# A helical minibinder against a Pedobacter DUF1653 protein

The site on this DUF1653 domain-containing protein from Pedobacter posed a problem of mixed chemistry. Its strands and loops presented hydrophobic side chains alongside carboxylates, amides and hydroxyls, so a binder had to cover nonpolar surface while compensating polar groups for the water they lost.

Target sequence: MMGESFHFKLRGAIYEVIPEEENTYTIFKMGAEYLQILKNSNHKWMRIDYKTDLPVVEENDEVEDIGAVIDQHFLK

Starting binder, 92 residues: SEKEKIQKGIYEILVYFLKKAGVEAEEKDVEEEALRIYDSLSEESKEFVPEVVEKLRNGDYKGAEEFMDEKAPELKDRAEYKVLKIKRKLKQ

The two are predicted to dock like this:
């Protein structure tokens, strides 16, 4: 079951989180679609590369920070 | 060929994760997604496919997943993601 959308502020920007199925989240930043992220089975946050439609694990502080907010929001 | 062996191995790995998730999929769809994984994997990850398959065929499922986590996390992440994509396709 998907949770309800929510928003938060991080470093001066407003993000909206839209839960999708299967631990996938669409992220809006300042009102525009920005990222799609996924928490894998090892609890790591990954960005979905829109060109390849594949998960990428990379050093990405923003993705990690957004993921941490999501985890706290849903108490995961 | 080596390519065909690795592609077949990725297919078997994807079948494993589909079964684990309780997802029934047409062979054609599974073959298509396995090829997409093959095309996108690093050569390093491809090298480990045969050992993962051997563990799966021997029923060592936990060992296969632990091996992927250690040596080829890309392979596991992509296989699990493709299970999600297949599942979504079946739901519309």
């Amino acid at each position: 079951m998907m949770g309800e959308s929510f928003h938060f502020k991080l470093r001066g920007a407003i993000y909206e989180v839209i839960p999708e199925e299967e631990n996938t989240y669409t992220i809006f930043k300042m009102g525009a679609e920005y990222l799609q992220i996924l928490k894998n089975s090892n609890h790591k946050w990954m960005r979905i590369d829109y060109k390849t439609d594949l998960p990428v694990v990379e050093e990405n502080d923003e993705v990690e920070d957004i993921g941490a907010v999501i985890d706290q929001h849903f108490l995961k | 060929s080596e390519k065909e062996k690795i592609q077949k191995g990725i297919y078997e790995i994807l079948v494993y994760f589909l079964k684990k998730a309780g997802v029934e999929a047409e062979e054609k769809d599974v073959e298509e997604e396995a090829l997409r994984i093959y095309d996108s994997l690093s050569e390093e990850s491809k090298e480990f496919v045969p050992e993962v398959v051997e563990k799966l065929r021997n029923g060592d499922y936990k060992g296969a997943e632990e091996f992927m986590d250690e040596k080829a996390p890309e392979l596991k992440d992509r296989a699990e993601y493709k299970v999600l994509k297949i599942k979504r396709k079946l739901k519309q």

All structures and binding outcomes described here were computed, and none was measured.

The starting binder met the target mainly through helix 5, which ran past target residues L38, I48, L54 and P55 and the acidic E21, E22 and D53. Each mutant was made from the best design at that point, called the parent, and compared with it.

## Polar and charged contacts of helices 4 and 5

The D69→A mutant was predicted to bind less avidly than the parent and was set aside. In helix 4, the aspartate had formed a hydrogen bond with target N42. A methyl group cannot accept such a bond, and the mutant could not be placed reliably on the target, suggesting that this contact helped orient the binder.

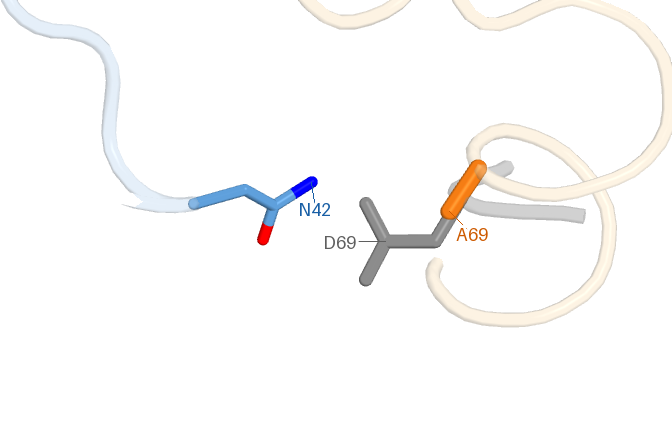
D69→A beside target N42, with the old side chain in gray, the new one in orange and the target in blue. In every panel, a dashed line is a polar contact in that particular model; a bond that most other predictions lack is treated as absent in the text.

K85→F was modelled as an affinity-reducing change and was not kept. This helix 5 lysine had made a salt bridge with target D53, whereas the mutant had no dependable binding geometry. A phenyl ring was probably a poor partner for the carboxylate.

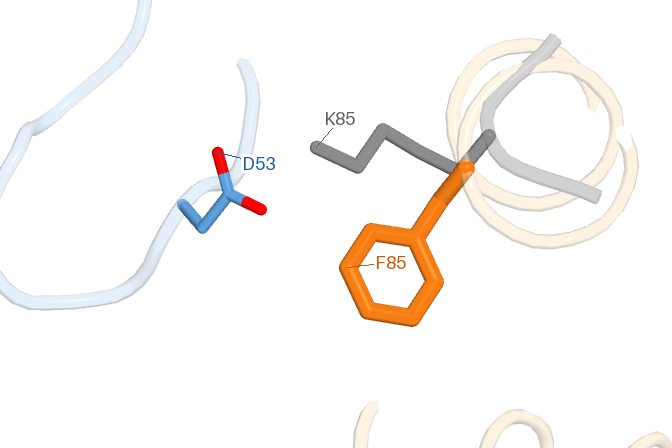
K85→F beside target D53.

Relative to the parent, L84→I seemed in the prediction to favor complex formation, and it was carried forward. Both isomers rested against target E22 from helix 5, so the contacts did not explain the gain. The β-branched shape may simply have fitted better.

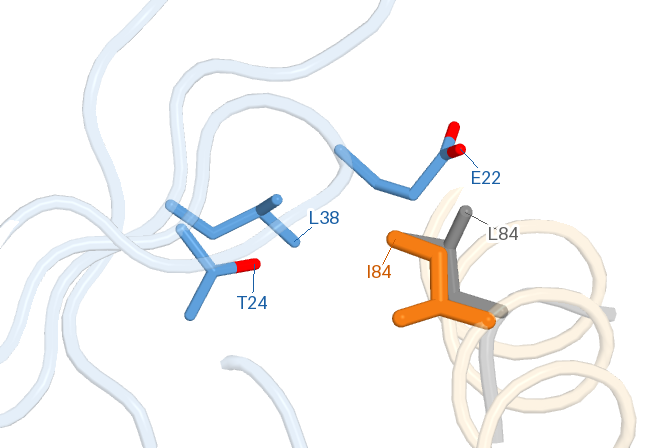
L84→I with target E22, T24 and L38.

K91→H was expected to render the binder less potent at binding, and lysine stayed. Near the end of helix 5, a salt bridge to target E21 gave way to a glancing contact, and binder K85 lost its packing against target D53. Histidine, shorter and mostly neutral, presumably could not sustain the ion pair.

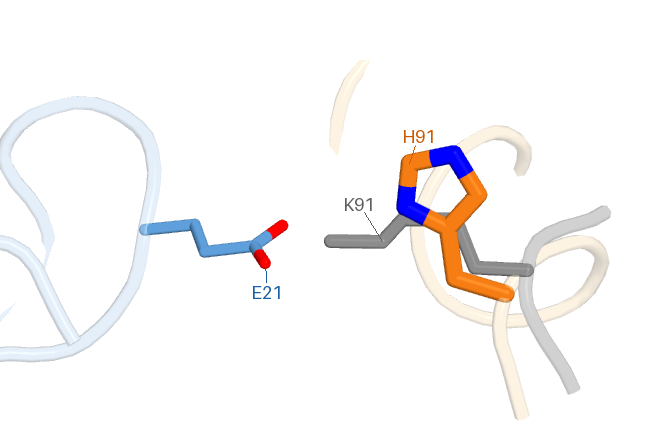
K91→H beside target E21.

## The middle of helix 5

The K82→R mutant was predicted to bind far more avidly than the parent and replaced it. Lysine had only grazed target D53 and L54. Arginine formed a salt bridge with D53, donated a hydrogen bond to its backbone and lay against L54. Binder R78 also gained a hydrogen bond to the backbone of target P55, although binder K85 no longer packed against D53. The broad guanidinium group, with its several donors, apparently suited a spot offering both a carboxylate and a backbone carbonyl.

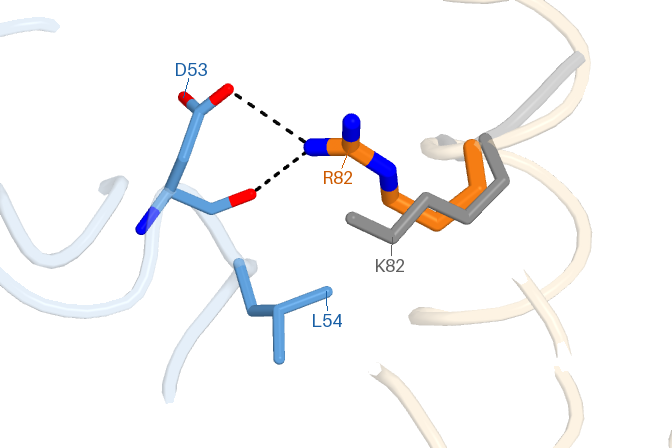
K82→R with target D53 and L54.

Y81→R was computed to be a strongly affinity-reducing change and was dropped. Tyrosine had lain against target I48, D53, L54 and P55 while hydrogen bonding to D53. Arginine kept the nonpolar neighbors and formed a salt bridge with D53. Binder K85 regained its packing there, but binder R88 lost its hydrogen bond to target T24. An added ion pair seemingly could not replace a rigid ring in this largely hydrophobic setting.

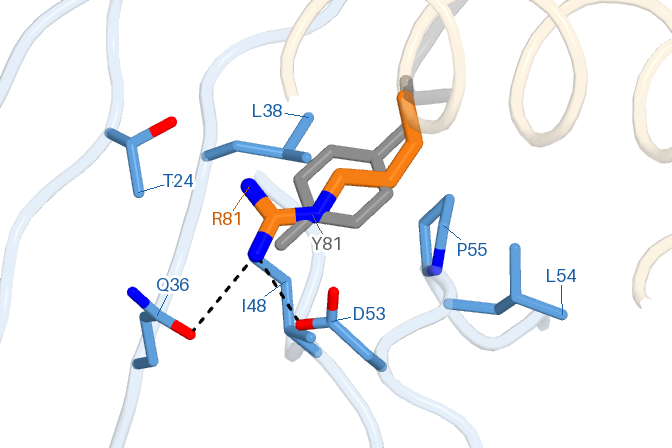
Y81→R among target residues including I48, D53, L54 and P55.

In the model, I84→N appeared to disfavor complex formation greatly, so isoleucine remained. Asparagine still touched target E22, but binder R88 lost its hydrogen bonds to target T24 and the E21 backbone. New contacts from binder R36, E74 and D77 to target T52, V57 and N40, respectively, did not compensate. A nonpolar side chain here may have helped seat this end of the helix.

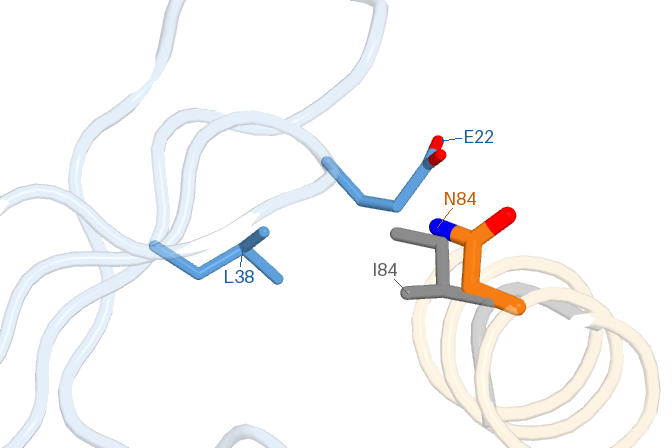
I84→N with target E22 and L38.

## Helix 2 and the neighboring face of helix 5

R36→N was predicted to make the binder less potent at binding than the parent and was discarded. From helix 2, arginine had brushed target T52 and L54, while asparagine made no lasting contact. Binder R78 also lost its backbone hydrogen bond to target P55, and binder R82 its packing against target L54. The long, cationic side chain may have supported its neighbors despite its own light touch.

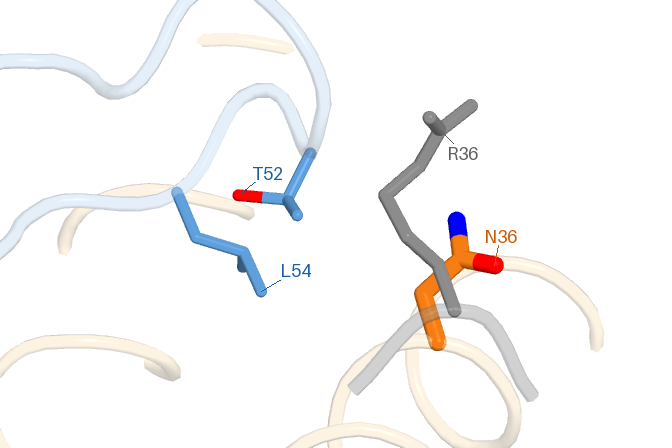
R36→N with target T52 and L54.

The Y81→K mutant was expected to bind far less avidly than the parent, which stood. Tyrosine's contacts with target I48, D53, L54 and P55 gave way to a complex with no well-defined arrangement. As with arginine, a flexible cation seemed a poor substitute for the ring.

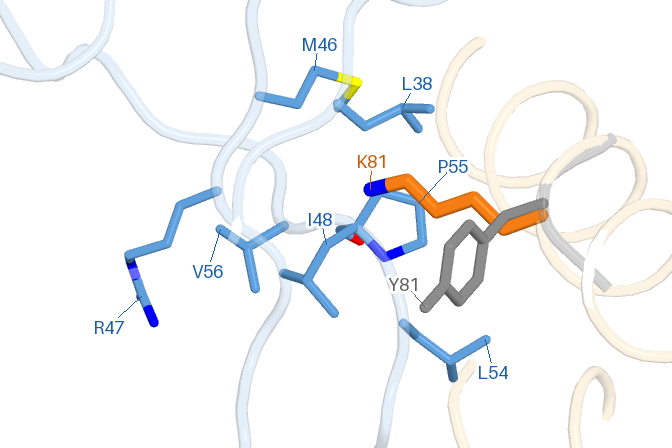
Y81→K laid onto the parent's pose, with target residues including L38, I48, L54 and P55.

K87→R was modelled as an affinity-neutral change and was not adopted. Arginine preserved the salt bridge from helix 5 to target E22 and added packing against it. Positive charge, which both residues supplied, was probably what counted here.

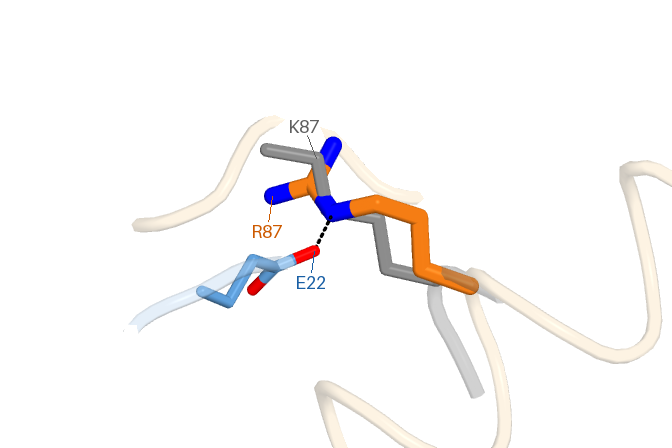
K87→R beside target E22.

Relative to the parent, S40→N was computed to favor complex formation, and this mutant became the new parent. The helix 2 serine had scarcely reached target L54. Asparagine settled against both T52 and L54, and binder R36 gained a hydrogen bond to the backbone of target T52. The somewhat larger neutral side chain plausibly closed a gap at this edge.

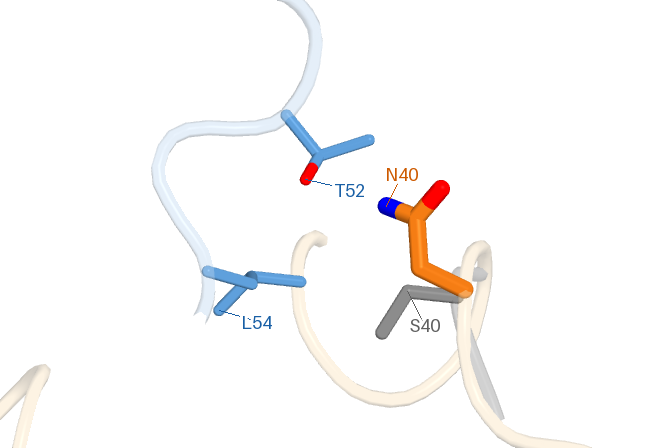
S40→N with target T52 and L54.

E80→T was expected to leave the binder much less potent at binding and was rejected. Glutamate had reached from helix 5 to hydrogen bond with target loop residue S41. Threonine found no stable partner, though binder D77 gained packing against target N40. The new side chain was probably too short to span the distance.

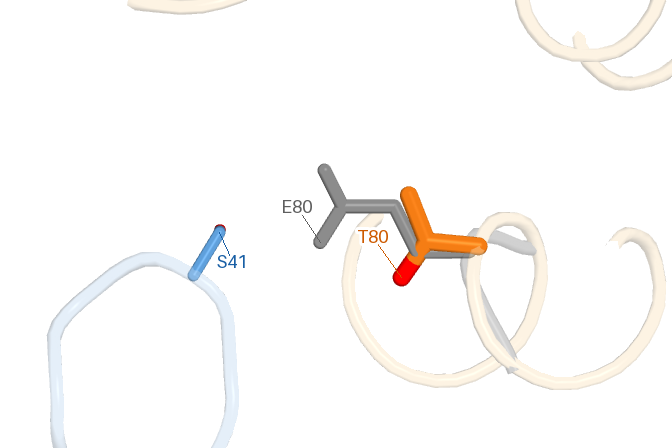
E80→T beside target S41.

The Y38→F mutant was predicted to bind about as well as the parent, and tyrosine was retained. Neither ring made persistent contact with the target from this helix 2 position, consistent with a hydroxyl that played little part in recognition.

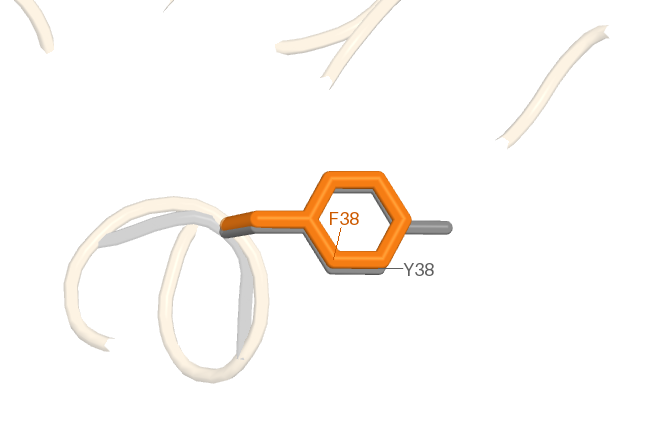
Y38→F, with no target residue near enough to be drawn.

## Around the target segment from T52 to P55

For the modelled complex, Y81→T was a sharply affinity-reducing change and went no further. In this parent, tyrosine touched target L38, I48, D53, L54 and P55 and hydrogen bonded to D53. The mutant had no trustworthy placement, suggesting that a hydroxyl on a small side chain could not stand in for the ring's broad surface.

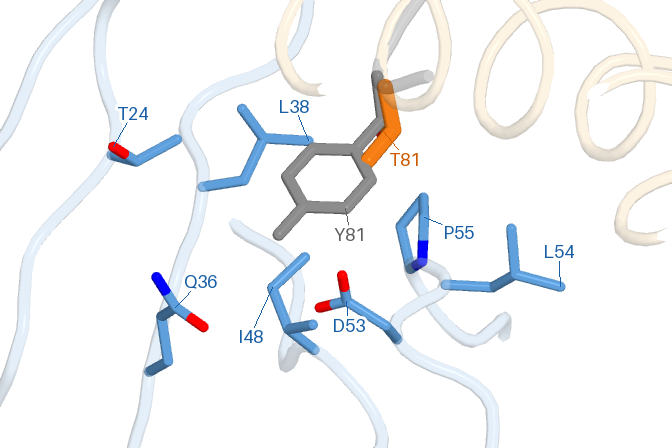
Y81→T laid onto the parent's pose, with target residues including L38, I48, D53 and P55.

R36→W seemed in the prediction to disfavor complex formation strongly, so arginine stayed. Tryptophan still lay against target L54 but lost the hydrogen bond to the T52 backbone. Binder N40 lost its packing with target T52, binder Y81 with target L38, and binder R82 lost its bond to the target D53 backbone. New packing of binder I84 and K87 against target L38 and E22, respectively, did not offset this. The bulky indole may have shifted an interface that accommodated a slender cation.

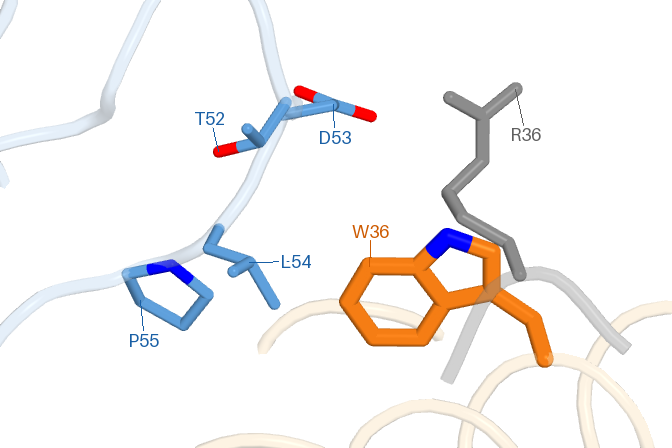
R36→W with target T52, D53, L54 and P55.

Y81→L was computed to render the binder far less potent at binding and was set aside. Where tyrosine had spanned the target patch around L38, I48 and P55, leucine yielded no convincing bound arrangement. Hydrophobicity alone appeared insufficient without the ring's flatness and reach.

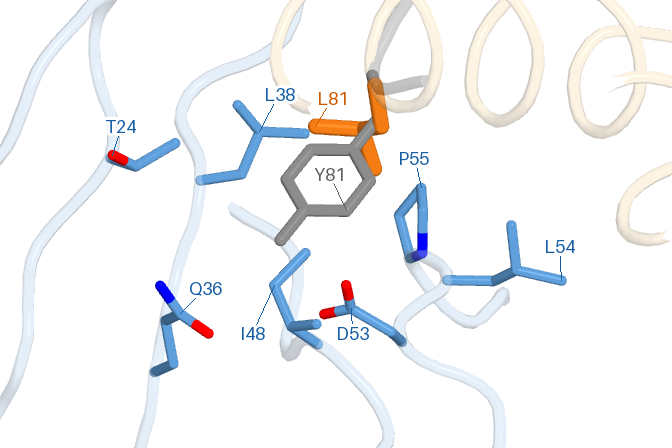
Y81→L laid onto the parent's pose, with target residues including L38, I48, L54 and P55.

The binder's N40→D mutant was expected to bind less avidly than the parent and was not kept. Aspartate maintained contact with target L54 but lost T52. Since the two side chains are nearly the same size, charge was the likely cause, perhaps through repulsion from target D53 or the cost of shedding water.

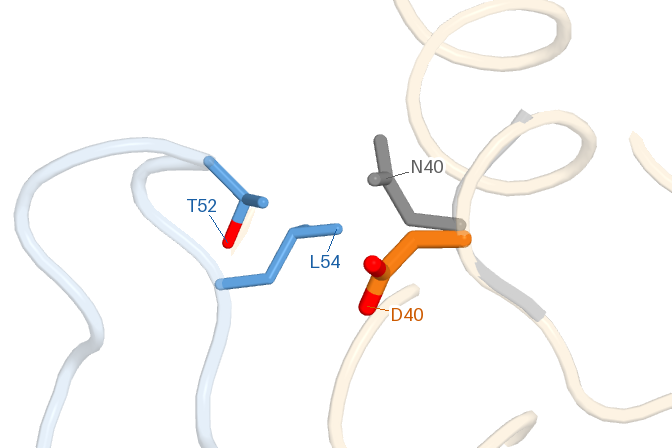
Binder N40→D with target T52 and L54.

R78→V was predicted to be an affinity-neutral change, and the parent stood. Valine preserved the packing from helix 5 against target L54 and P55 but gave up the hydrogen bond to the P55 backbone, while binder R36 lost its packing against L54. Nonpolar contact seemed to matter more here than charge or hydrogen bonding.

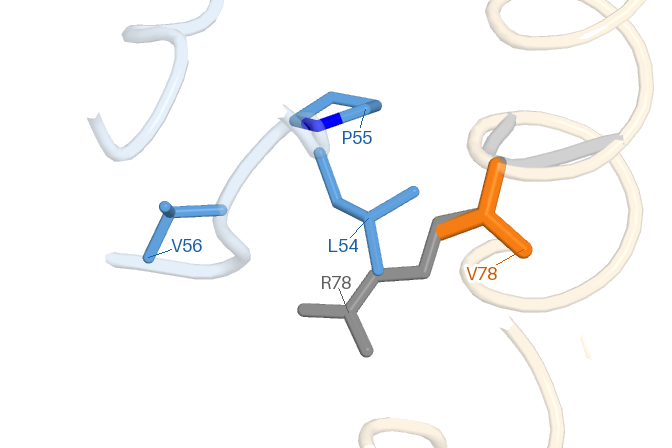
R78→V with target L54, P55 and V56.

Relative to the parent, Y81→F appeared in the model to leave complex formation essentially unaffected, and it was not adopted. Phenylalanine still met target L38, I48, D53 and P55, losing the L54 contact and the hydrogen bond to D53. Set beside the other substitutions here, this pointed to the aromatic ring as the important feature.

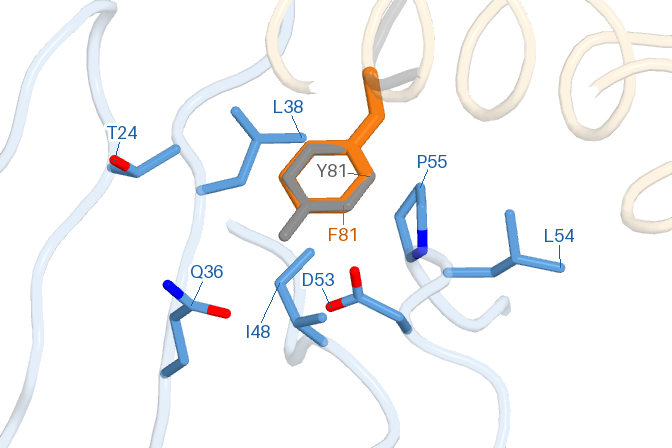
Y81→F among target residues including L38, I48, D53 and P55.

## The assembled interface

The best design combined L84→I, K82→R and S40→N. It was predicted to bind far better than the starting binder, with a confidently modelled interface.

Final binder: SEKEKIQKGIYEILVYFLKKAGVEAEEKDVEEEALRIYDNLSEESKEFVPEVVEKLRNGDYKGAEEFMDEKAPELKDRAEYRVIKIKRKLKQ

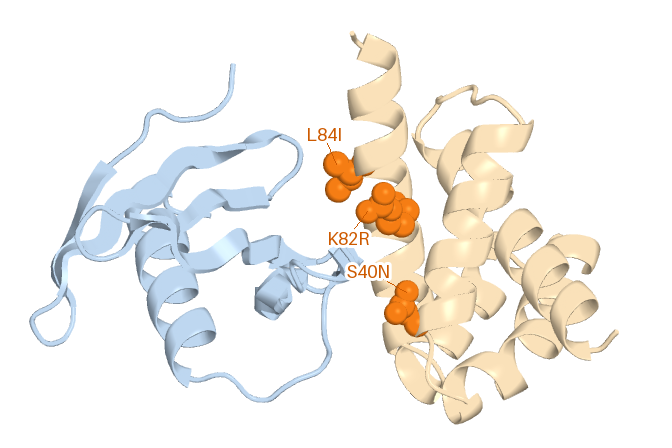
The whole final complex, with the target in pale blue, the binder in pale orange and the side chains that differ from the start as orange spheres.

The predictions favored a binder with tyrosine or phenylalanine at position 81, covering the target patch of L38, I48 and P55. Beside it, they preferred arginine at 82 to engage both the side chain and backbone of target D53, and isoleucine at 84 against target E22. Cations at binder positions 85, 87 and 91 matched target D53, E22 and E21, while binder D69 and E80 supplied hydrogen bonds to target N42 and S41. On helix 2, arginine at 36 and neutral asparagine at 40 best suited target T52 and L54.

The predictions tolerated phenylalanine at binder position 38, valine at 78 and arginine at 87. They weighed against nonaromatic residues at 81, asparagine at 84, a short amide or bulky ring at 36, negative charge at 40, and removal of the polar partnerships at 69, 80, 85 and 91.